# Antibody substitutions against a Ruficoccus DUF3253 protein

The target was the DUF3253 domain-containing protein from Ruficoccus, possibly a single domain of it.

Target sequence: MDEAKMRRVIFGVTRERGESGTACPSDAARKISPYKWRALMPQIIGAARRMAADGEIVMVQNGQPVDPATAKGAFRLRLPPGKF

Starting antibody Fv, numbered sequentially along each chain: VH: DVQLQESGPSLVKPSQTLSLTCSVTGDSISIRAWSWIRKFPGNRLEYMGYVDYDGDKYYNPSLKSRISITRDTSKNQYYLDLNSVTTEDTATYYCANNGFQYWGQGTLVTVSA VL: DIVLTQSPATLSVTPGNSVSLSCRASQSVEYYLHWYQQKSHESPRLLIKYTSILESGIPSRFRGRGRGTRFRLSINSVETEDFGMYFCQQYYSGPATFGGGTKLEIK

Folding the sequences together gives this model.
């Protein structure tokens, strides 16, 4: 899957949640492939972690920003505050 | 590895437009949002604005209509235009990704008659 | 705009000793406070993101803490390569803004 496309879709679904909302990585996968989105999840999760490492998006757990390199388990995504 | 390099004139006269180029290597500019930051004499840093994945632009209100940030994905470059400069715009200008992990080396632009 | 006030303006230290730098925000930035190092003739270098998360490749002697309006950067056992300028930066509300910096210099 094209990295630029994954990043655009991840950013897009996150932006749709607004500045105070969050999105799940599966929201991006479903937008790319509604019927086979589970197969895309490893790629989408990987792209989301790379975006968070680059500071383009915020990876959150329990309402707090977490380190994309070390955090384990399910996470949500939000825009960095102030980007509107 | 992502690398950024600023280029452009080092001297600009008052009332003219300051124009800078950021050349990006190691990755396509289409996968990140890209920003301009400047550092004034006396070590004050100012965030100027950015261009996002879709080419949308977001500018610091302090610069209002003087600033324009554009990009050319075919050249893997993005640009700063700052209109109607004064001596107060003398600064070192940096390009960076909008998460501020990757920075160019900076270029000093002096605005002087 | 959110104003970040850093103190002290200059901090002199003998290598091997520890220091703590302060950043105060004019309104809450929650955890969205980041720290940068800038040495002479170099670009800023991201040290700590989101108050306390160490950027990849940054030595563990750097540590950030805080929340809301009060933040600190600690450097345990300062090394000669640590001398330079340190800036805090918020990216919480409005345009991103930077503090005025703390100069860390050899005593």
């Amino acid at each position: 899957m094209d990295e630029a496309k994954m990043r655009r879709v991840i950013f897009g679904v996150t932006r749709e949640r607004g500045e105070s909302g969050t999105a799940c990585p599966s929201d991006a996968a479903r937008k790319i492939s509604p019927y086979k989105w589970r197969a895309l999840m490893p790629q989408i999760i990987g792209a989301a972690r790379r975006m968070a490492a680059d500071g383009e998006i915020v990876m959150v757990q329990n309402g707090q920003p977490v380190d994309p390199a070390t955090a384990k388990g399910a996470f949500r995504l939000r825009l960095p505050p102030g980007k509107f | 590895d992502v690398q950024l390099q600023e280029s452009g004139p080092s001297l600009v006269k008052p009332s003219q437009t300051l124009s800078l180029t950021c050349s990006v290597t190691g990755d396509s500019i289409s996968i990140r949002a890209w920003s301009w930051i400047r550092k004034f004499p006396g070590n004050r840093l100012e965030y100027m604005g950015y261009v996002d994945y879709d080419g949308d632009k977001y500018y610091n209100p302090s610069l209002k209509s003087r600033i324009s940030i554009t990009r050319d994905t075919s050249k893997n470059q993005y640009y700063l235009d700052l209109n109607s400069v004064t001596t107060e715009d003398t600064a070192t200008y940096y390009c960076a990704n909008n998460g501020f992990q990757y920075w160019g080396q900076g270029t000093l632009v002096t605005v002087s008659a | 705009d959110i104003v970040l006030t850093q103190s002290p303006a200059t901090l002199s230290v003998t290598p091997g000793n520890s220091v703590s730098l302060s950043c105060r925000a004019s309104q809450s930035v929650e955890y969205y406070l980041h720290w940068y190092q800038q040495k002479s003739h170099e670009s800023p270098r991201l040290l700590i993101k989101y108050t306390s998360i160490l950027e990849s490749g940054i030595p563990s002697r750097f540590r950030g803490r805080g929340r809301g309006t009060r933040f600190r950067l600690s450097i345990n056992s300062v090394e000669t390569e640590d001398f330079g300028m340190y800036f805090c930066q918020q990216y919480y509300s409005g345009p991103a803004t930077f503090g005025g910096g703390t100069k860390l210099e050899i005593k």

All structures and effects on binding came from computational prediction, not from measurement.

## Step 1: Heavy-chain Arg32Lys / light-chain Tyr91Lys

Heavy-chain Arg32, in CDR-H1, formed a salt bridge with target Asp54, touched Glu56 and lay near the like-charged Arg7. Light-chain Tyr91, in CDR-L3, rested against target Lys83. Changing both to lysine was predicted to be helpful, and this design became the parent, the running best on which further substitutions were made.

Lys32 kept the arginine's interactions and also packed against target Asp54, while Lys91 only grazed Pro81 and Gly82. Heavy-chain Ile31 and Tyr53 lost some contacts. The gain could not be assigned to either substitution alone.

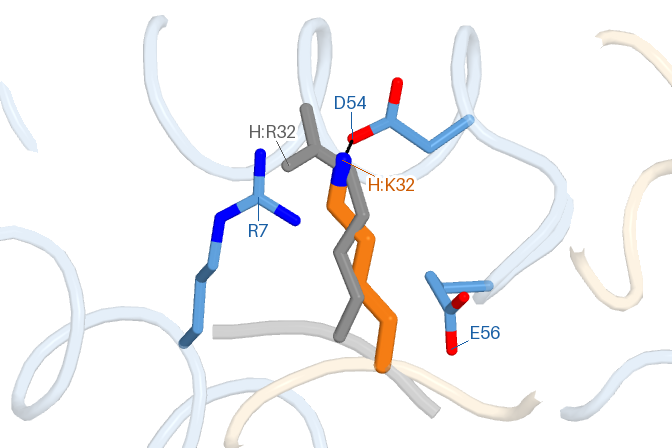
Heavy-chain Arg32Lys is shown with the old side chain in gray, the new one in orange, and target Arg7, Asp54 and Glu56 in blue. In every panel, a dashed line is a polar contact in that particular model; the text goes by what most predictions agree on, which may be fewer bonds.

## Step 2: Light-chain Glu30Arg

Glu30, in CDR-L1, had no stable contact with the target. Reversing its charge was predicted to be very harmful, and the parent stayed.

Arg30 lay close to target Arg78, and heavy-chain Lys32 lost its packing against Glu56. Repulsion between the arginines was the likely cause, suggesting that charge can matter even where a residue touches nothing.

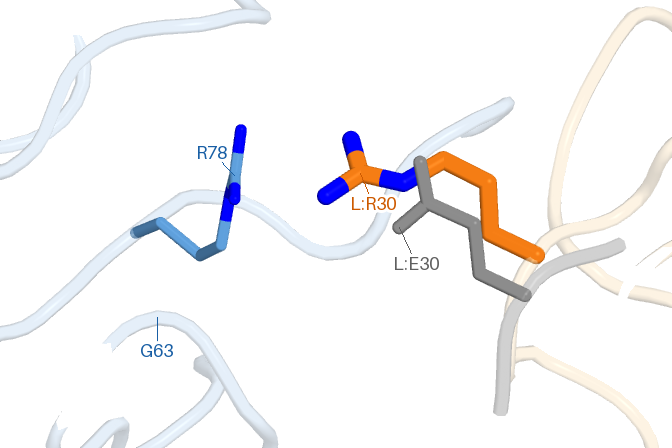
Light-chain Glu30Arg is shown with target Gly63 and Arg78.

## Step 3: Heavy-chain Tyr53Lys

Tyr53, in CDR-H2, lay against Phe11 on a target helix. Lysine here was predicted to be harmless, but offered no advantage and was not kept.

Lys53 still touched Phe11 and added a salt bridge to target Glu56. However, heavy-chain Lys32 and Ala33 lost their contacts with that glutamate, and Gln101 came away from target Asp54. The new bridge probably just replaced existing interactions.

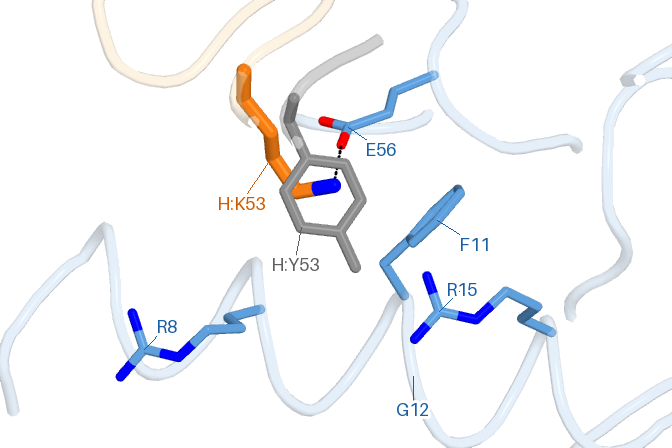
Heavy-chain Tyr53Lys is shown with target Arg8, Phe11, Arg15 and Glu56.

## Step 4: Light-chain Ile53Ser

Ile53, in CDR-L2, covered Val66 and Asp67 in a target loop. The prediction for serine was strongly harmful, so isoleucine remained.

Ser53 touched Asp67 but no longer reached Val66. A new salt bridge from light-chain Lys49 to target Asp67 did not make up the difference. The branched hydrocarbon had probably shielded the valine from water, which a short polar side chain could not do.

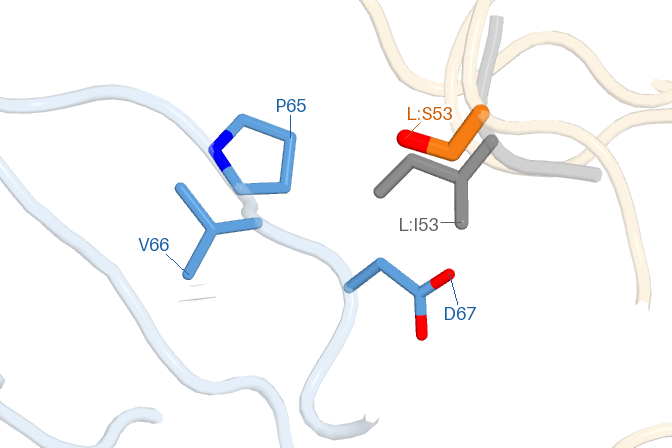
Light-chain Ile53Ser is shown with target Pro65, Val66 and Asp67.

## Step 5: Heavy-chain Tyr53Phe

This substitution removed the hydroxyl from the CDR-H2 ring that touched target Phe11. It was predicted to be neutral, and the parent was unchanged.

Phe53 contacted target Phe11 and Arg8, while heavy-chain Gln101 lost its packing on target Asp54. Tyrosine, lysine and phenylalanine all reached Phe11 and fared alike, so neither the hydroxyl nor the ring seemed essential.

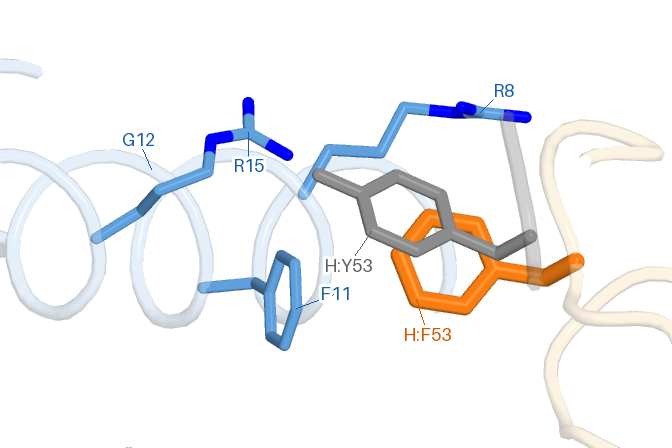
Heavy-chain Tyr53Phe is shown with target Arg8, Phe11, Gly12 and Arg15.

## Step 6: Heavy-chain Gln101Val

Gln101, in CDR-H3, hydrogen-bonded to the backbone of target Ala53 and leaned on Asp54 at the end of a helix. Valine was predicted to be helpful and entered the parent.

Val101 gave up the hydrogen bond but stayed against Asp54. Heavy-chain Tyr102 now packed on and hydrogen-bonded to that aspartate, and Asn97 gained a hydrogen bond to target Glu56, although light-chain Tyr31 left Pro65. The compact side chain may have let its neighbors settle closer to the acidic patch.

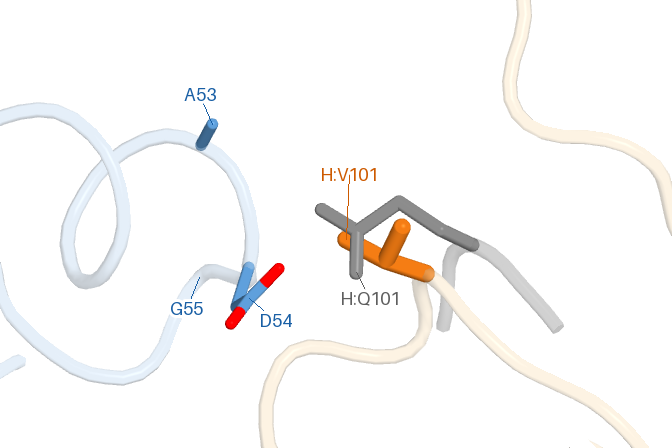
Heavy-chain Gln101Val is shown with target Ala53, Asp54 and Gly55.

## Step 7: Heavy-chain Tyr102Gln / light-chain Lys91Val

Heavy-chain Tyr102 held target Asp54 through packing and a hydrogen bond, whereas light-chain Lys91 merely brushed Pro81 and Gly82. Together, the substitutions were predicted to be harmful and were dropped.

Gln102 made no lasting target contact, and Val91 formed a backbone hydrogen bond with Gly82. Losing the tyrosine's hold was a plausible cost, but the two effects were not separated.

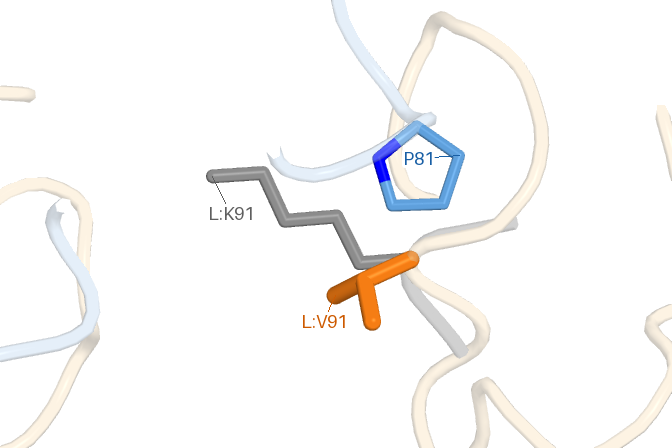
Light-chain Lys91Val is shown with target Pro81.

## Step 8: Light-chain Tyr50Glu

Tyr50, in CDR-L2, lay across target Val58 and Pro65. A strongly harmful effect was predicted for glutamate, and tyrosine was retained.

Glu50 kept Pro65 but lost Val58, and added contacts from heavy-chain Ile31 and Tyr53 to the target's first helix did not compensate. A broad ring probably suited this nonpolar surface better than a carboxylate, which is costly to remove from water.

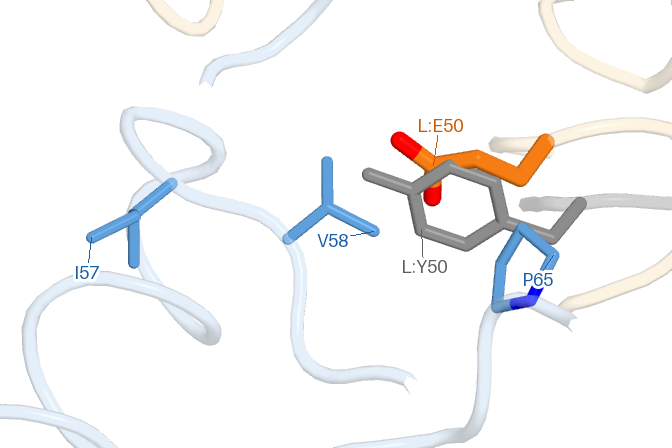
Light-chain Tyr50Glu is shown with target Ile57, Val58 and Pro65.

## Step 9: Heavy-chain Tyr102Asp / light-chain Gly94Arg

Heavy-chain Tyr102 was bonded to target Asp54, and light-chain Gly94, in CDR-L3, skimmed Gly82 and Phe84 in the target's C-terminal tail. The pair was predicted to be harmless, without improving on the parent, and was not carried forward.

Arg94 lay along target Gly82, Lys83 and Phe84 and hydrogen-bonded to their backbone. Asp102 had no steady contact, and heavy-chain Asn97 lost its bond to the backbone of target Asp54. A gain at the tail may have offset these losses, though neither substitution was tested alone.

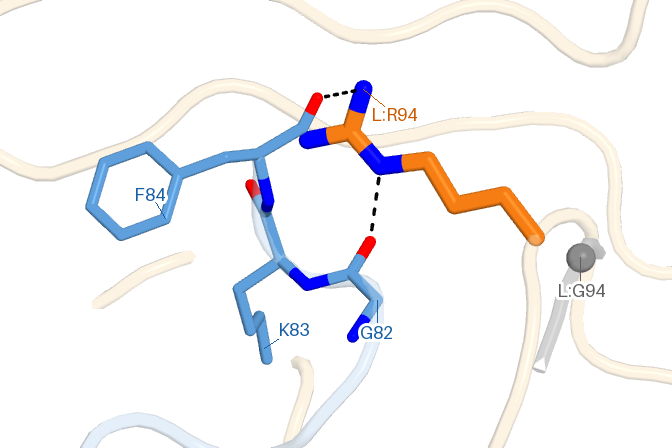
Light-chain Gly94Arg is shown with target Gly82, Lys83 and Phe84.

## Step 10: Heavy-chain Tyr50Pro / light-chain Lys91Thr

Both original residues met the target's tail lightly: heavy-chain Tyr50, in CDR-H2, at Lys83, and light-chain Lys91 at Pro81 and Gly82. This combination was predicted to be highly harmful, leaving the parent in place.

Pro50 grazed target Lys83 and Phe84, and Thr91 packed against Lys83. The modelled pose moved, and despite some new contacts, heavy-chain Asn97 and Val101 lost their hold on the acidic patch. Proline may have distorted the strand leading into CDR-H2, but a role for threonine could not be excluded.

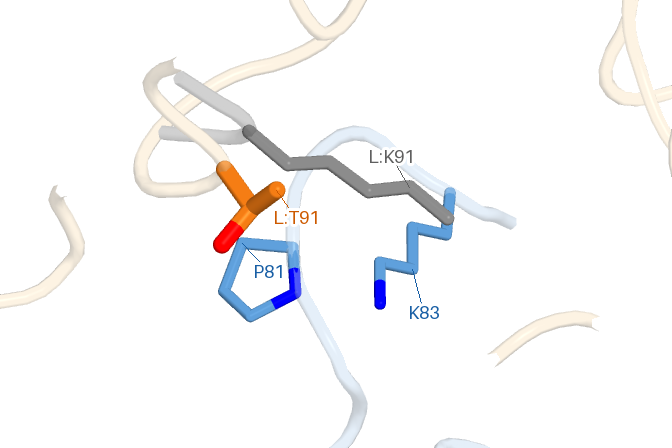
Light-chain Lys91Thr is shown with target Pro81 and Lys83.

## Step 11: Heavy-chain Tyr58Glu

Tyr58, in CDR-H2, rested on target Lys83 and Phe84. Glutamate, predicted to be harmful, was not adopted.

Glu58 touched the same residues and added a hydrogen bond to the Phe84 backbone, so the contacts alone did not explain the decline. It formed no salt bridge with Lys83, and the ring may simply have been the better packing surface.

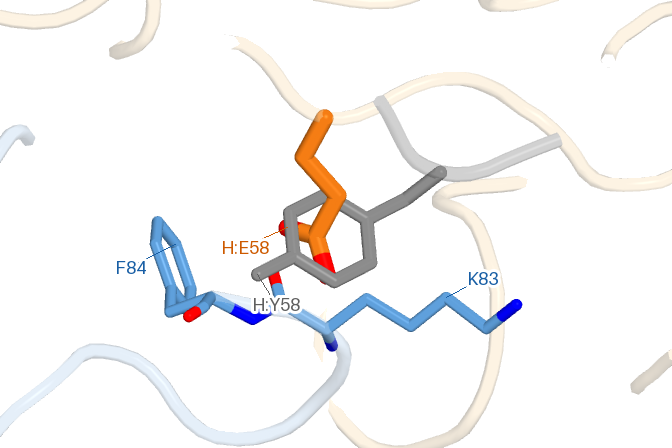
Heavy-chain Tyr58Glu is shown with target Lys83 and Phe84.

## Step 12: Heavy-chain Asn98Phe

Asn98, in CDR-H3, made only slight contact with target Glu56. The change to phenylalanine was predicted to be helpful, giving a new parent.

Phe98 packed against target Glu56 and Pro80, and light-chain Tyr32 gained contact with Val58. The ring probably filled unused space between the two target loops. That apparently outweighed losses elsewhere, including heavy-chain Asp54's salt bridge to target Arg15 and Asn97's hydrogen bond to Glu56.

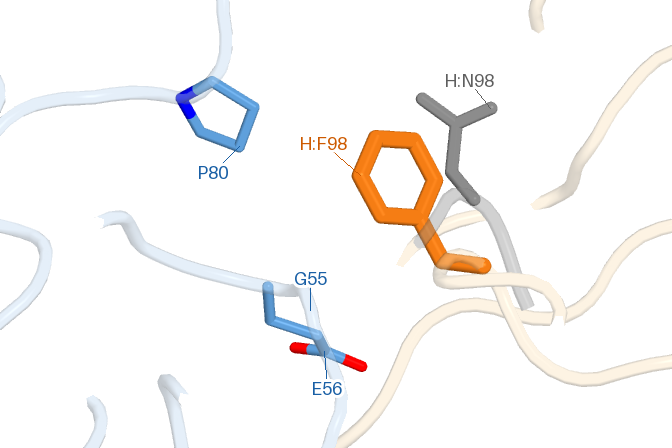
Heavy-chain Asn98Phe is shown with target Gly55, Glu56 and Pro80.

## Step 13: Heavy-chain Phe98Pro

Here proline replaced the ring that spanned target Glu56 and Pro80. It was predicted to be severely harmful, and Phe98 stayed.

The complex could not be modelled with confidence, so no new contacts could be read. The earlier asparagine had supported a pose with little contact of its own, which suggested that proline's backbone restriction disturbed CDR-H3 beyond the loss of the ring.

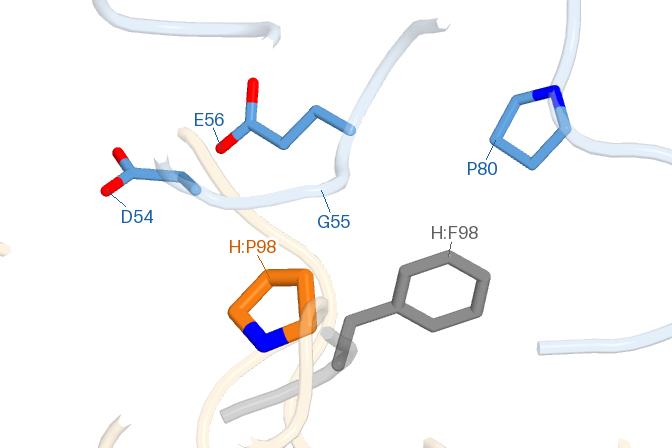
Heavy-chain Phe98Pro is shown with target Asp54, Gly55, Glu56 and Pro80.

## Step 14: Light-chain Tyr92Gly

Tyr92, in CDR-L3, sat against target Pro81 and shared a backbone hydrogen bond with Gly82. Removing its side chain was predicted to be harmless, though no better, and the parent stood.

Gly92 was only faintly in contact with either residue. The tyrosine's interactions therefore seemed to contribute little.

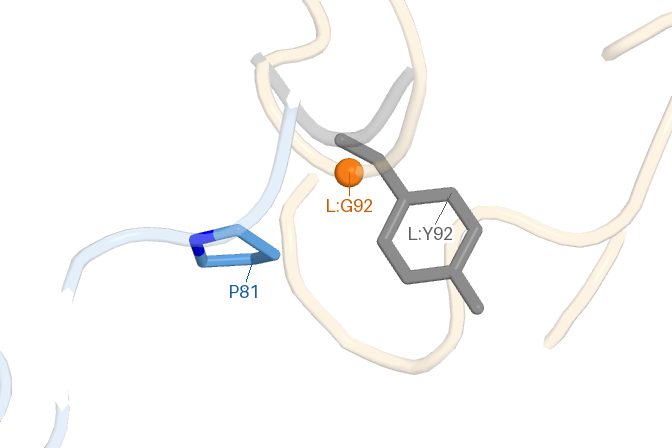
Light-chain Tyr92Gly is shown with target Pro81.

## Step 15: Light-chain Tyr92Lys

The same tyrosine, beside target Pro81 and Gly82, was exchanged for lysine. The predicted effect was neutral, and the substitution was set aside.

Lys92 packed on Pro81 without the backbone bond, while light-chain Tyr32 lost contact with target Val58 and Pro65. With aromatic, charged and absent side chains all comparable, position 92 appeared permissive.

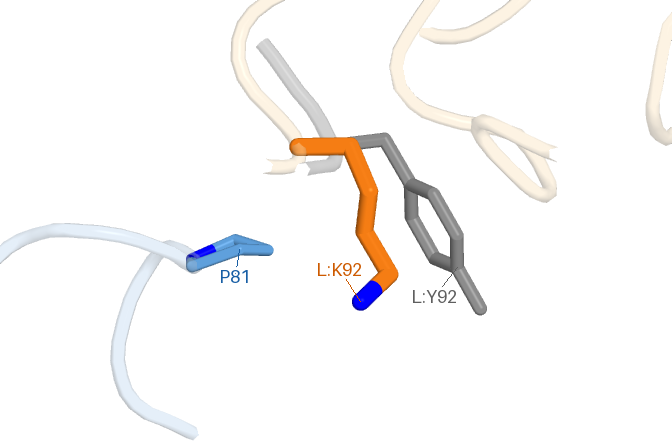
Light-chain Tyr92Lys is shown with target Pro81.

## Step 16: Heavy-chain Asp52Trp

Asp52, in CDR-H2, had no consistent target contact. Tryptophan was predicted to be helpful and was kept.

Trp52 packed against target Phe11 and Glu56. Heavy-chain Asp54 traded a salt bridge with target Arg8 for one with Arg15, and Phe98 reached Gly55, while heavy-chain Ile31 and Tyr53 lost hydrogen bonds. The large indole probably filled a gap beside Phe11, and removing a negative charge near Glu56 may also have helped.

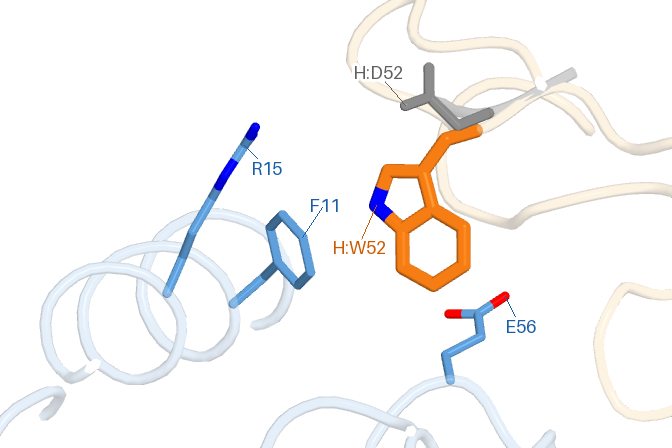
Heavy-chain Asp52Trp is shown with target Phe11, Arg15 and Glu56.

## The best design

The best design combined heavy-chain Arg32Lys/Asp52Trp/Asn98Phe/Gln101Val with light-chain Tyr91Lys. Its interface was modelled confidently, and it was predicted to bind far better than the starting antibody.

Final sequence: VH: DVQLQESGPSLVKPSQTLSLTCSVTGDSISIKAWSWIRKFPGNRLEYMGYVWYDGDKYYNPSLKSRISITRDTSKNQYYLDLNSVTTEDTATYYCANFGFVYWGQGTLVTVSA VL: DIVLTQSPATLSVTPGNSVSLSCRASQSVEYYLHWYQQKSHESPRLLIKYTSILESGIPSRFRGRGRGTRFRLSINSVETEDFGMYFCQQKYSGPATFGGGTKLEIK

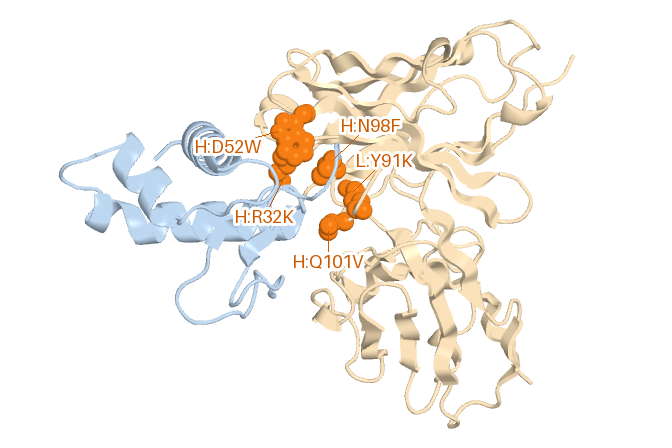
The final complex is shown with the target in pale blue, the binder in pale orange, and side chains that differ from the start as orange spheres.

## What this target wants from a binder

The predictions favored large nonpolar side chains on both sides of the interface. Heavy-chain Trp52 covered target Phe11 and Glu56, and Phe98 reached from Gly55 and Glu56 to Pro80 and Phe84. Light-chain Tyr50 and Ile53 covered target Val58, Pro65 and Val66, while heavy-chain Tyr58 was preferred over glutamate beside Lys83.

Polar contacts centered on target Asp54, which took a salt bridge from heavy-chain Lys32 and hydrogen bonds from Asn97, Gly99 and Tyr102, with compact valine favored at position 101. Heavy-chain Asp54 and Asp56 paired with target Arg15. Heavy-chain position 53 and light-chain position 92 tolerated every replacement tried.

The predictions argued against a positive charge near target Arg78, small polar or acidic residues at light-chain positions 53 and 50 respectively, and proline at heavy-chain position 98 and possibly 50. They did not favor trading nonpolar packing for an extra hydrogen bond or salt bridge.